# A helical minibinder against a sigma factor sensor

The target is a sensor of an ECF-type sigma factor from an unclassified Bacteroidota, possibly just one domain of it: MKIIVTLSLLAFLFTGVNAQPGEHHCKKREQIKAQKVAFLTEQLNLTVEEAQKFWPLYNDYTAKVEELEKERRKLVNQYDNDKGTLSDKEVAEIYVKLIEIDTKLFKTENEFRKDIKDILSIRKMMELQLAERKFKHELLNKIKHCGPGMPPE

Our starting binder has 69 residues: SIEEKIKELQKKAEALEKLIYKKVEEYFKKRKKGGGNEDEVDKMLDEVGYILDRYLDIEDEIEDLEEEQ

Predicted structure:
Amino acid sequence: MKIIVTLSLLAFLFTGVNAQPGEHHCKKREQIKAQKVAFLTEQLNLTVEEAQKFWPLYNDYTAKVEELEKERRKLVNQYDNDKGTLSDKEVAEIYVKLIEIDTKLFKTENEFRKDIKDILSIRKMMELQLAERKFKHELLNKIKHCGPGMPPE
Amino acid sequence: SIEEKIKELQKKAEALEKLIYKKVEEYFKKRKKGGGNEDEVDKMLDEVGYILDRYLDIEDEIEDLEEEQ
């Protein structure tokens, strides 16, 4: 199971400009993502065939969502930091961009659901939704005990 | 300077970390009292998740700046 994730990460690192392998191998965000992969692997009980088709799609989906959510946070922070100096026109431009991001997020999620519909049973699609919520709870429990710096396992 | 920017970011990360702990405590207190309704629990999870993402954005920026040195 974990081999599939490793191969995908290796391919992306190879295209970087002399990315030094292993420096801060796992930023805290990447550590959380690795823990989520392990958690979902345990919760979903995917067959080998399901896993081979699911993980590339899930990884692509979550990467797209991550980029869109980061862009969304940047726009909200821009407004919060600059609202005393922004013109109404500039605020309107930010607002339109936030709506566009929300539209792209909705489309990205719908495309993912369509992509996995023929790979997972409806029961496993529901289990995925539940497992993501359970993972958030487990992450908060780890933070409660060890802090947001991602405790060791 | 890069060092001054890192120190400013570290202060922001520390403030967000304290807020995360506070919100996590609120979440677990709500669950102990019979859970609140499902919508309230989901909103609390989303709120903590958003604050955590802001914290992680700052940590990523600090790491990027440290790599540029």
């Amino acid at each position: 199971m974990k081999i599939i994730v490793t191969l995908s990460l290796l391919a992306f690192l190879f295209t970087g400009v002399n990315a030094q392998p292993g420096e801060h191998h796992c930023k805290k965000r990447e550590q959380i993502k690795a823990q989520k992969v392990a958690f979902l692997t345990e919760q979903l009980n995917l067959t080998v065939e399901e896993a081979q088709k699911f993980w590339p799609l899930y990884n692509d989906y979550t990467a797209k969502v991550e980029e869109l959510e980061k862009e969304r946070r940047k726009l909200v922070n821009q407004y919060d930091n600059d609202k005393g100096t922004l013109s109404d026109k500039e605020v309107a431009e930010i607002y339109v961009k936030l709506i566009e991001i929300d539209t792209k997020l909705f489309k990205t999620e719908n495309e993912f659901r369509k992509d996995i519909k023929d790979i997972l049973s409806i029961r496993k699609m529901m289990e995925l939704q539940l497992a993501e919520r359970k993972f958030k709870h487990e992450l908060l429990n780890k933070i409660k005990h060890c802090g947001p710096g991602m405790p060791p396992e | 300077s890069i060092e001054e920017k890192i120190k400013e970011l570290q202060k922001k990360a520390e403030a967000l970390e304290k807020l995360i702990y506070k919100k996590v405590e609120e979440y677990f207190k709500k669950r102990k009292k019979g859970g609140g309704n499902e919508d309230e629990v989901d909103k609390m999870l989303d709120e903590v998740g958003y604050i955590l993402d802001r914290y992680l954005d700052i940590e990523d920026e600090i790491e990027d700046l440290e790599e540029e040195q």

The site is mostly helical. On one side, the target presents a basic patch of Lys27, Lys28, Arg29, Lys70 and Arg73, with Ile32 nearby. On the other, a helix running through Arg133 to Lys144 mixes basic and hydrophobic side chains, then leads into a loop containing Pro148. The binder meets these surfaces with two helices.

Every structure and outcome here is computed, with effects on binding estimated from modelled complexes and never measured. Each candidate carries substitutions in the binder and is compared with the running best.

## Aromatic residues around the site

We begin with Tyr27→Leu + Arg54→Gln, which is expected to hurt binding. The binder's Tyr27 hydrogen-bonds to target His137 and rests against both it and Leu140. Leucine cannot make that bond and only grazes Leu140. Gln54 gains a hydrogen bond to target Asn77, apparently too little to compensate.

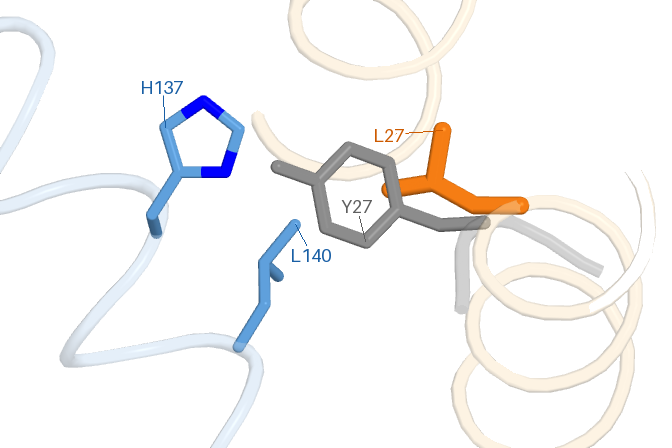
Tyr27→Leu beside target His137 and Leu140, with the old side chain in gray, the new one in orange and target residues in blue. Each close-up shows one of several predicted models, with close polar atoms joined by dashes; the discussion ignores those that don't recur across predictions.

Tyr50→Val + Glu66→Tyr is also expected to hurt. The binder's Tyr50 lies against target Arg73, a common pairing of ring and arginine, and the shorter valine loses that contact. The new Tyr66 reaches target His24, but the whole pose shifts, making the cause hard to locate.

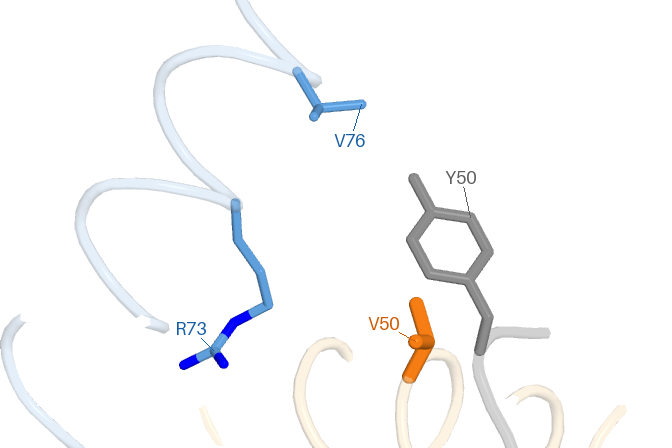
Tyr50→Val with target Arg73 and Val76.

For Tyr21→Asn + Tyr55→Gly + Glu59→Gln, the prediction is again that binding suffers. Both binder tyrosines sit against target Pro148; asparagine hardly reaches it, and glycine offers no side chain. Gln59 gives up the salt bridge to target Lys28. The binder also moves, losing salt bridges from its Asp53 and Asp64 to the basic patch.

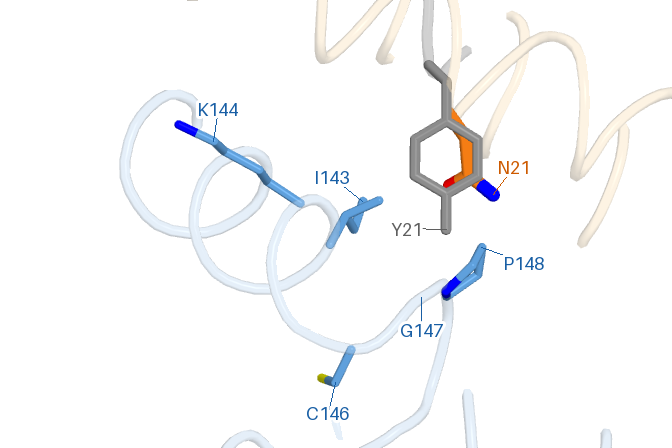
Tyr21→Asn near target Ile143, Lys144, Gly147 and Pro148.

## The target helix around Leu140

Next comes Tyr21→Asn + Gly49→Trp, expected to help a great deal. Gly49 made no steady contact, whereas tryptophan packs against target Phe135, Lys136, Leu139 and Leu140 and hydrogen-bonds to the backbone of Lys136. The binder's Asp46 switches its salt bridge from target Lys136 to Arg133.

Asn21 again only brushes the target, so the likely explanation is the large indole covering hydrophobic surface that glycine left open, although no candidate tests it alone. Both substitutions enter the running best.

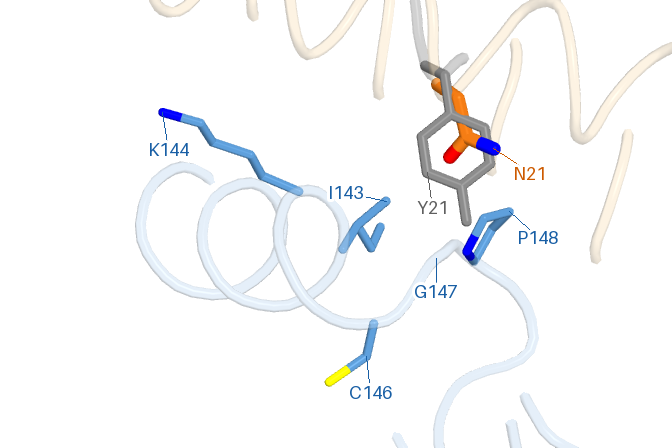
Tyr21→Asn shown with target Ile143, Lys144, Cys146, Gly147 and Pro148.

On that background, Glu25→Lys + Arg31→His + Lys32→Asp is expected to help. Binder positions 25 and 32 have no steady target contact before or after. His31 still packs against target His137, without arginine's hydrogen bond, and the binder's Tyr27 regains packing there that the previous step had lost. The contacts do not clearly explain the gain. All three substitutions carry forward into the new running best.

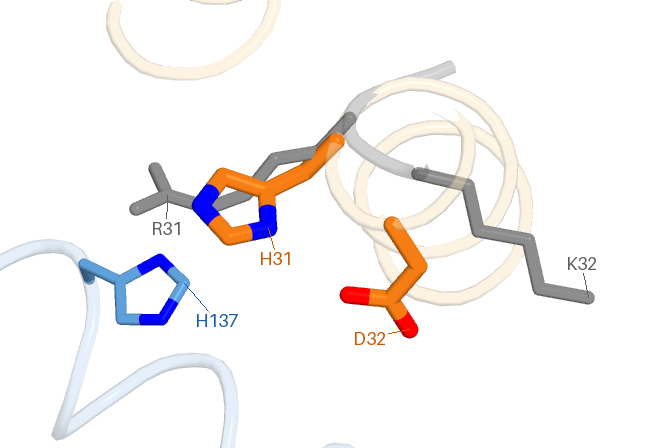
Arg31→His and Lys32→Asp with target His137.

## The basic patch and the His137 side

Tyr55→Phe + Asp60→Glu is expected to make little difference. The binder's Tyr55 now touches the target only lightly, and phenylalanine settles against target Pro148. Glu60 keeps the salt bridge to target Arg29 and adds one to Lys70, while some packing on Lys27 and Ile32 disappears. These gains and losses may cancel, and the running best stays.

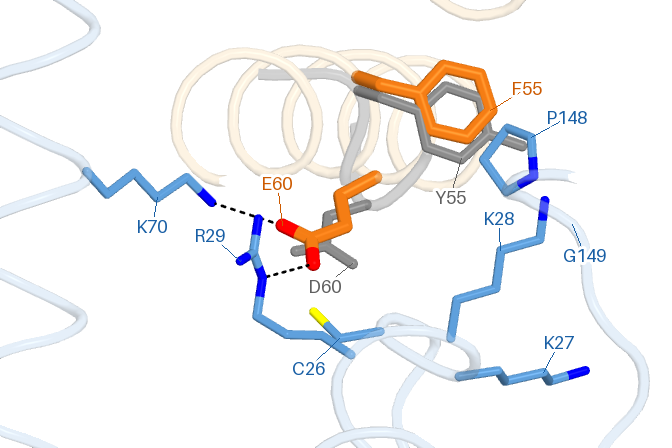
Asp60→Glu and Tyr55→Phe among target Lys27, Lys28, Arg29, Lys70 and Pro148.

With Tyr27→Glu + Asp53→Ser, we expect binding to be badly hurt. Glu27 has no steady contact where tyrosine engaged target His137 and Leu140. The binder's Asp53, though close to the like charge of target Glu69, formed salt bridges with Arg29 and Arg73, and neutral serine merely rests against Arg73. Both sides of the interface lose contacts, so either substitution could be responsible.

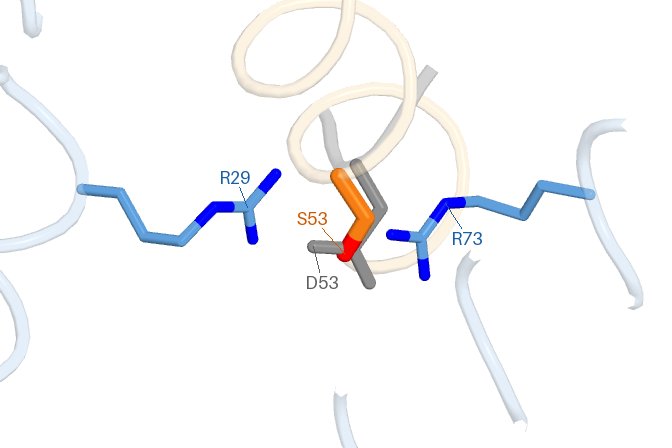
Asp53→Ser with target Arg29 and Arg73.

Asp46→Trp + Tyr55→Trp + Asp60→Glu is expected to hurt. Trp55 packs against target Lys28, Pro148 and Gly149, and Glu60 trades target Arg29 for salt bridges to Lys27 and Lys70. Trp46, however, finds no steady partner and forfeits the salt bridge to target Arg133. That lost charge pair is a plausible cause: a large ring offers little without a surface to cover.

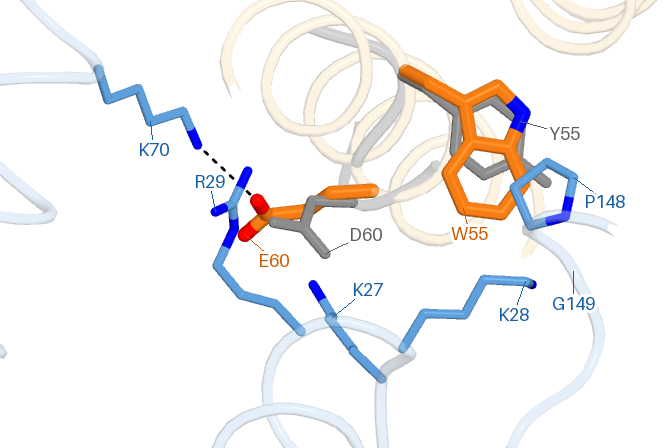
Tyr55→Trp and Asp60→Glu near target Lys27, Lys28, Arg29, Lys70 and Pro148.

Now take Tyr27→Phe + Leu56→Ile, which is expected to hurt severely. Phenylalanine keeps the packing on target His137 and Leu140 but lacks the hydroxyl for the hydrogen bond. Isoleucine touches the same target residues as leucine: Lys28, Arg29 and Ile32. Elsewhere, the binder's His31 and Trp49 lose some packing, and its Asp60 loses the salt bridge to target Arg29. The missing hydroxyl may matter, though isoleucine's branching could contribute.

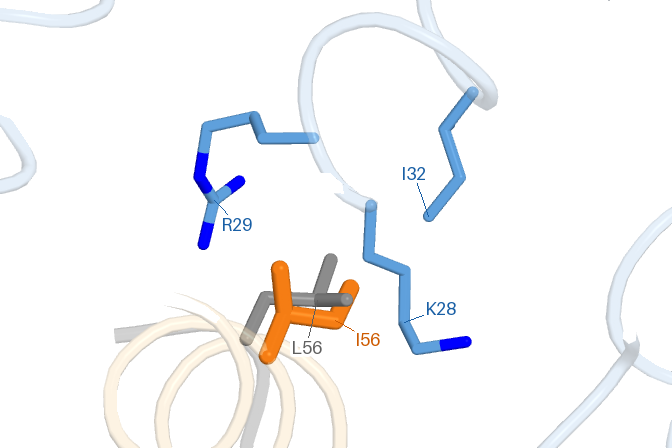
Leu56→Ile against target Lys28, Arg29 and Ile32.

## The binder's first helix

Val24→Gln + Phe28→Tyr + His31→Gln is expected to hurt substantially. The binder's Val24 and Phe28 together cover target Leu140 and Lys144, with Phe28 also reaching His137 and Asn141. Gln24 hydrogen-bonds to the backbone of Leu140 and Tyr28 to Lys144, but much of the packing goes, and Gln31 scarcely meets target His137. The pose shifts too. Polar groups seem a poor exchange for this nonpolar cover.

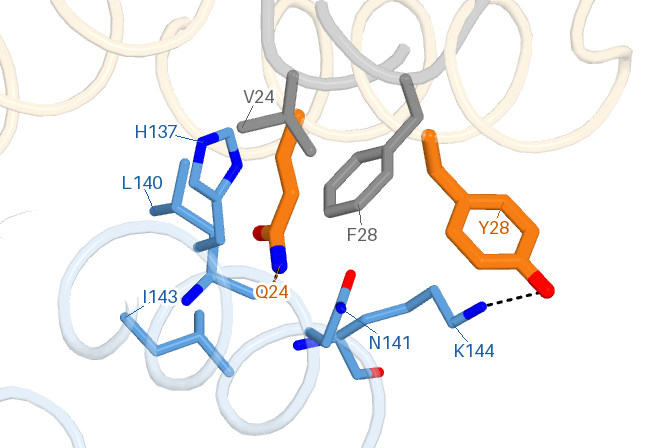
Phe28→Tyr and Val24→Gln with target His137, Leu140, Asn141 and Lys144.

The prediction for Val24→Glu + His31→Val + Glu63→Val is that it hurts. Glu24 keeps contact with target Lys144 but leaves Leu140, Val31 makes only glancing contact with target His137, and Val63 still rests on target Lys27. The binder's Trp49 and Leu52 also lose packing, on target Phe135 and Ile143 respectively. Again, a polar residue at position 24 accompanies thinner hydrophobic contact.

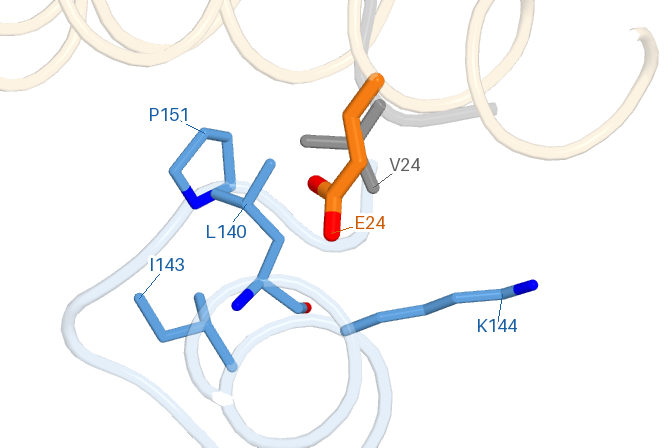
Val24→Glu near target Leu140, Ile143 and Lys144.

Phe28→Pro + Asp46→Glu should hurt markedly. Proline replaces the ring's broad contact with a faint touch on target Lys144, and it may distort the binder's helix because it lacks a backbone NH. Glu46 keeps its charge yet loses the salt bridge to target Arg133, suggesting that side-chain length matters there too.

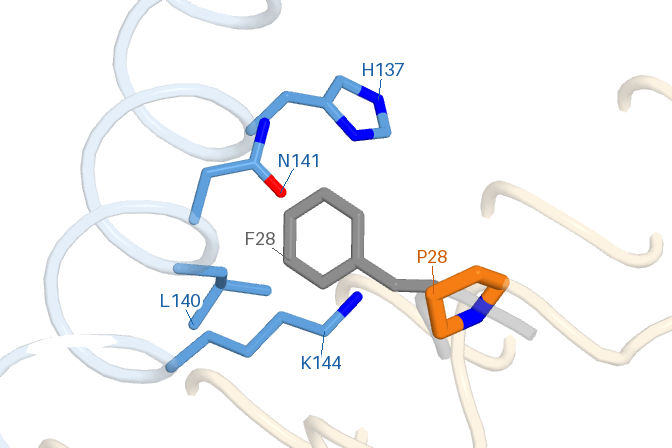
Phe28→Pro facing target His137, Leu140, Asn141 and Lys144.

## Binder positions 27 and 56

Tyr27→Met + Leu56→Val is expected to hurt heavily. Methionine keeps target Leu140 but abandons His137, as does the binder's His31. The shorter valine no longer reaches target Ile32, and the binder's Trp49 loses its hydrogen bond to the target backbone. This pair alone cannot tell us which substitution costs more.

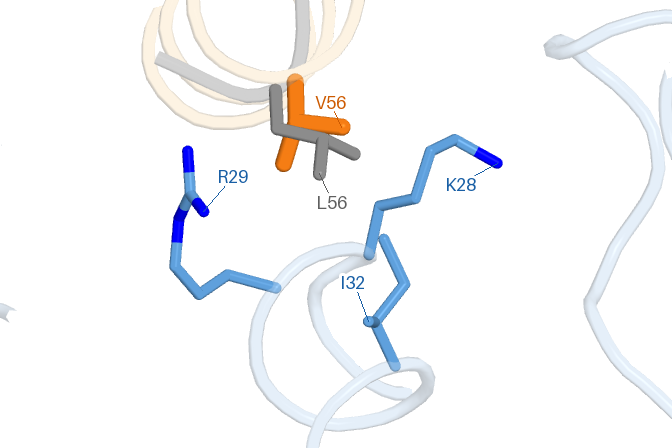
Leu56→Val with target Lys28, Arg29 and Ile32.

From Tyr27→Arg + Tyr55→Phe + Leu56→Ser, we expect serious harm to binding. No reliable pose emerges, so there are no new contacts to interpret. The candidate removes the binder's tyrosine at target His137 and its leucine at target Ile32, and adds positive charge facing an already basic surface. Any of these could contribute.

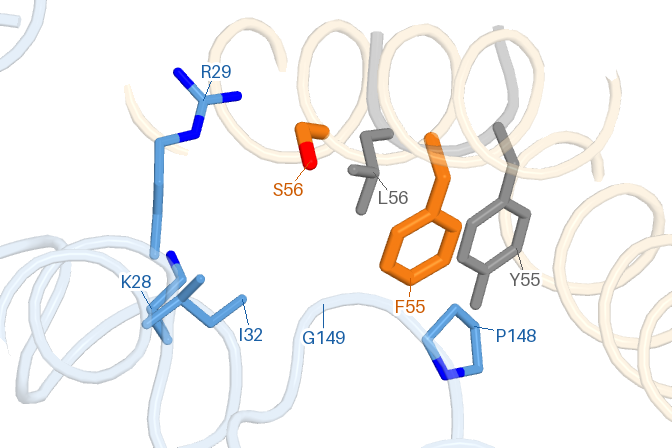
Leu56→Ser and Tyr55→Phe with target Lys28, Arg29, Ile32 and Pro148.

Leu56→Val + Glu63→Thr is expected to leave binding essentially unchanged. Valine again loses target Ile32, and Thr63 leaves target Lys27 for a light touch on His25. The binder's Asp60 exchanges its salt bridge to target Arg29 for a hydrogen bond to the backbone of Lys28.

The running best stays, but the comparison is useful. Since Val56 is tolerated here, the large loss with Tyr27→Met + Leu56→Val probably comes mainly from position 27.

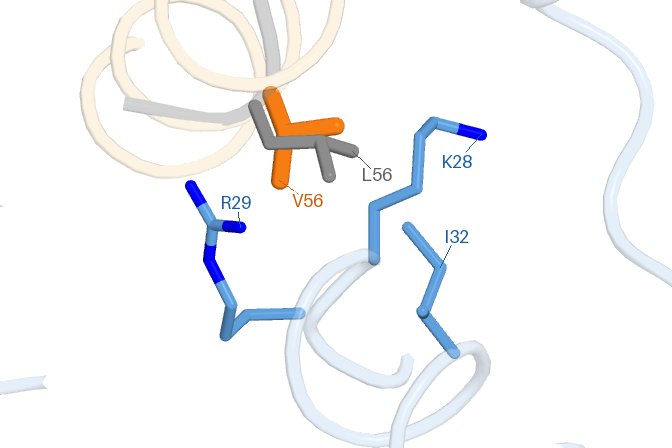
Leu56→Val beside target Lys28, Arg29 and Ile32.

## The edges of the interface

Glu17→Pro + Glu63→Pro is expected to hurt. The binder's Glu17 packs on target Pro148 and its Glu63 on target Lys27; the first contact fades and the second vanishes. Both prolines fall within binder helices, so backbone strain may add to the loss.

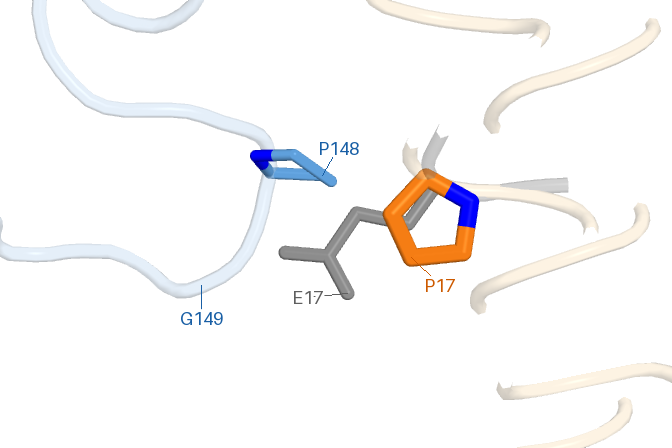
Glu17→Pro near target Pro148 and Gly149.

## What this target wants

The best design overall carries Tyr21→Asn + Glu25→Lys + Arg31→His + Lys32→Asp + Gly49→Trp. Its modelled interface is confident, and it is predicted to bind far better than the starting design.

Its sequence is: SIEEKIKELQKKAEALEKLINKKVKEYFKKHDKGGGNEDEVDKMLDEVWYILDRYLDIEDEIEDLEEEQ

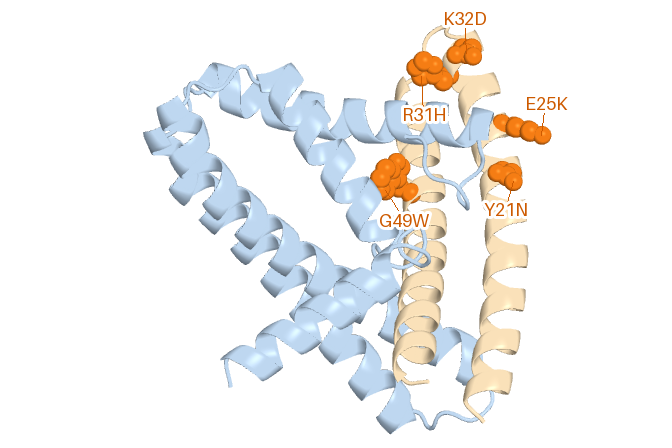
The final complex, with the target in pale blue, the binder in pale orange and side chains that differ from the start as orange spheres.

Since substitutions came in groups, lessons about single positions are inferences. The predictions favor a hydrophobic center around target Leu140: tryptophan at binder position 49, supported by Val24 and Phe28, with Leu45, Val48 and Leu52 alongside. At binder position 27 they favor tyrosine, which both packs against target His137 and hydrogen-bonds to it. Every candidate replacing that tyrosine fares worse.

Around this center, the favored design meets positive charge with acids. The binder's Asp42 and Asp46 pair with target Arg133, its Asp53 and Asp57 with Arg29 and Arg73, its Asp60 with Arg29, and its Asp64 with Lys27. The binder's Tyr50 adds a ring against target Arg73.

There appears to be room for phenylalanine at binder position 55, valine at 56, glutamate at 60 and threonine at 63. The predictions argue against polar replacements for the binder's Val24 and Phe28, against trading its paired aspartates for neutral residues, and against proline within its helices.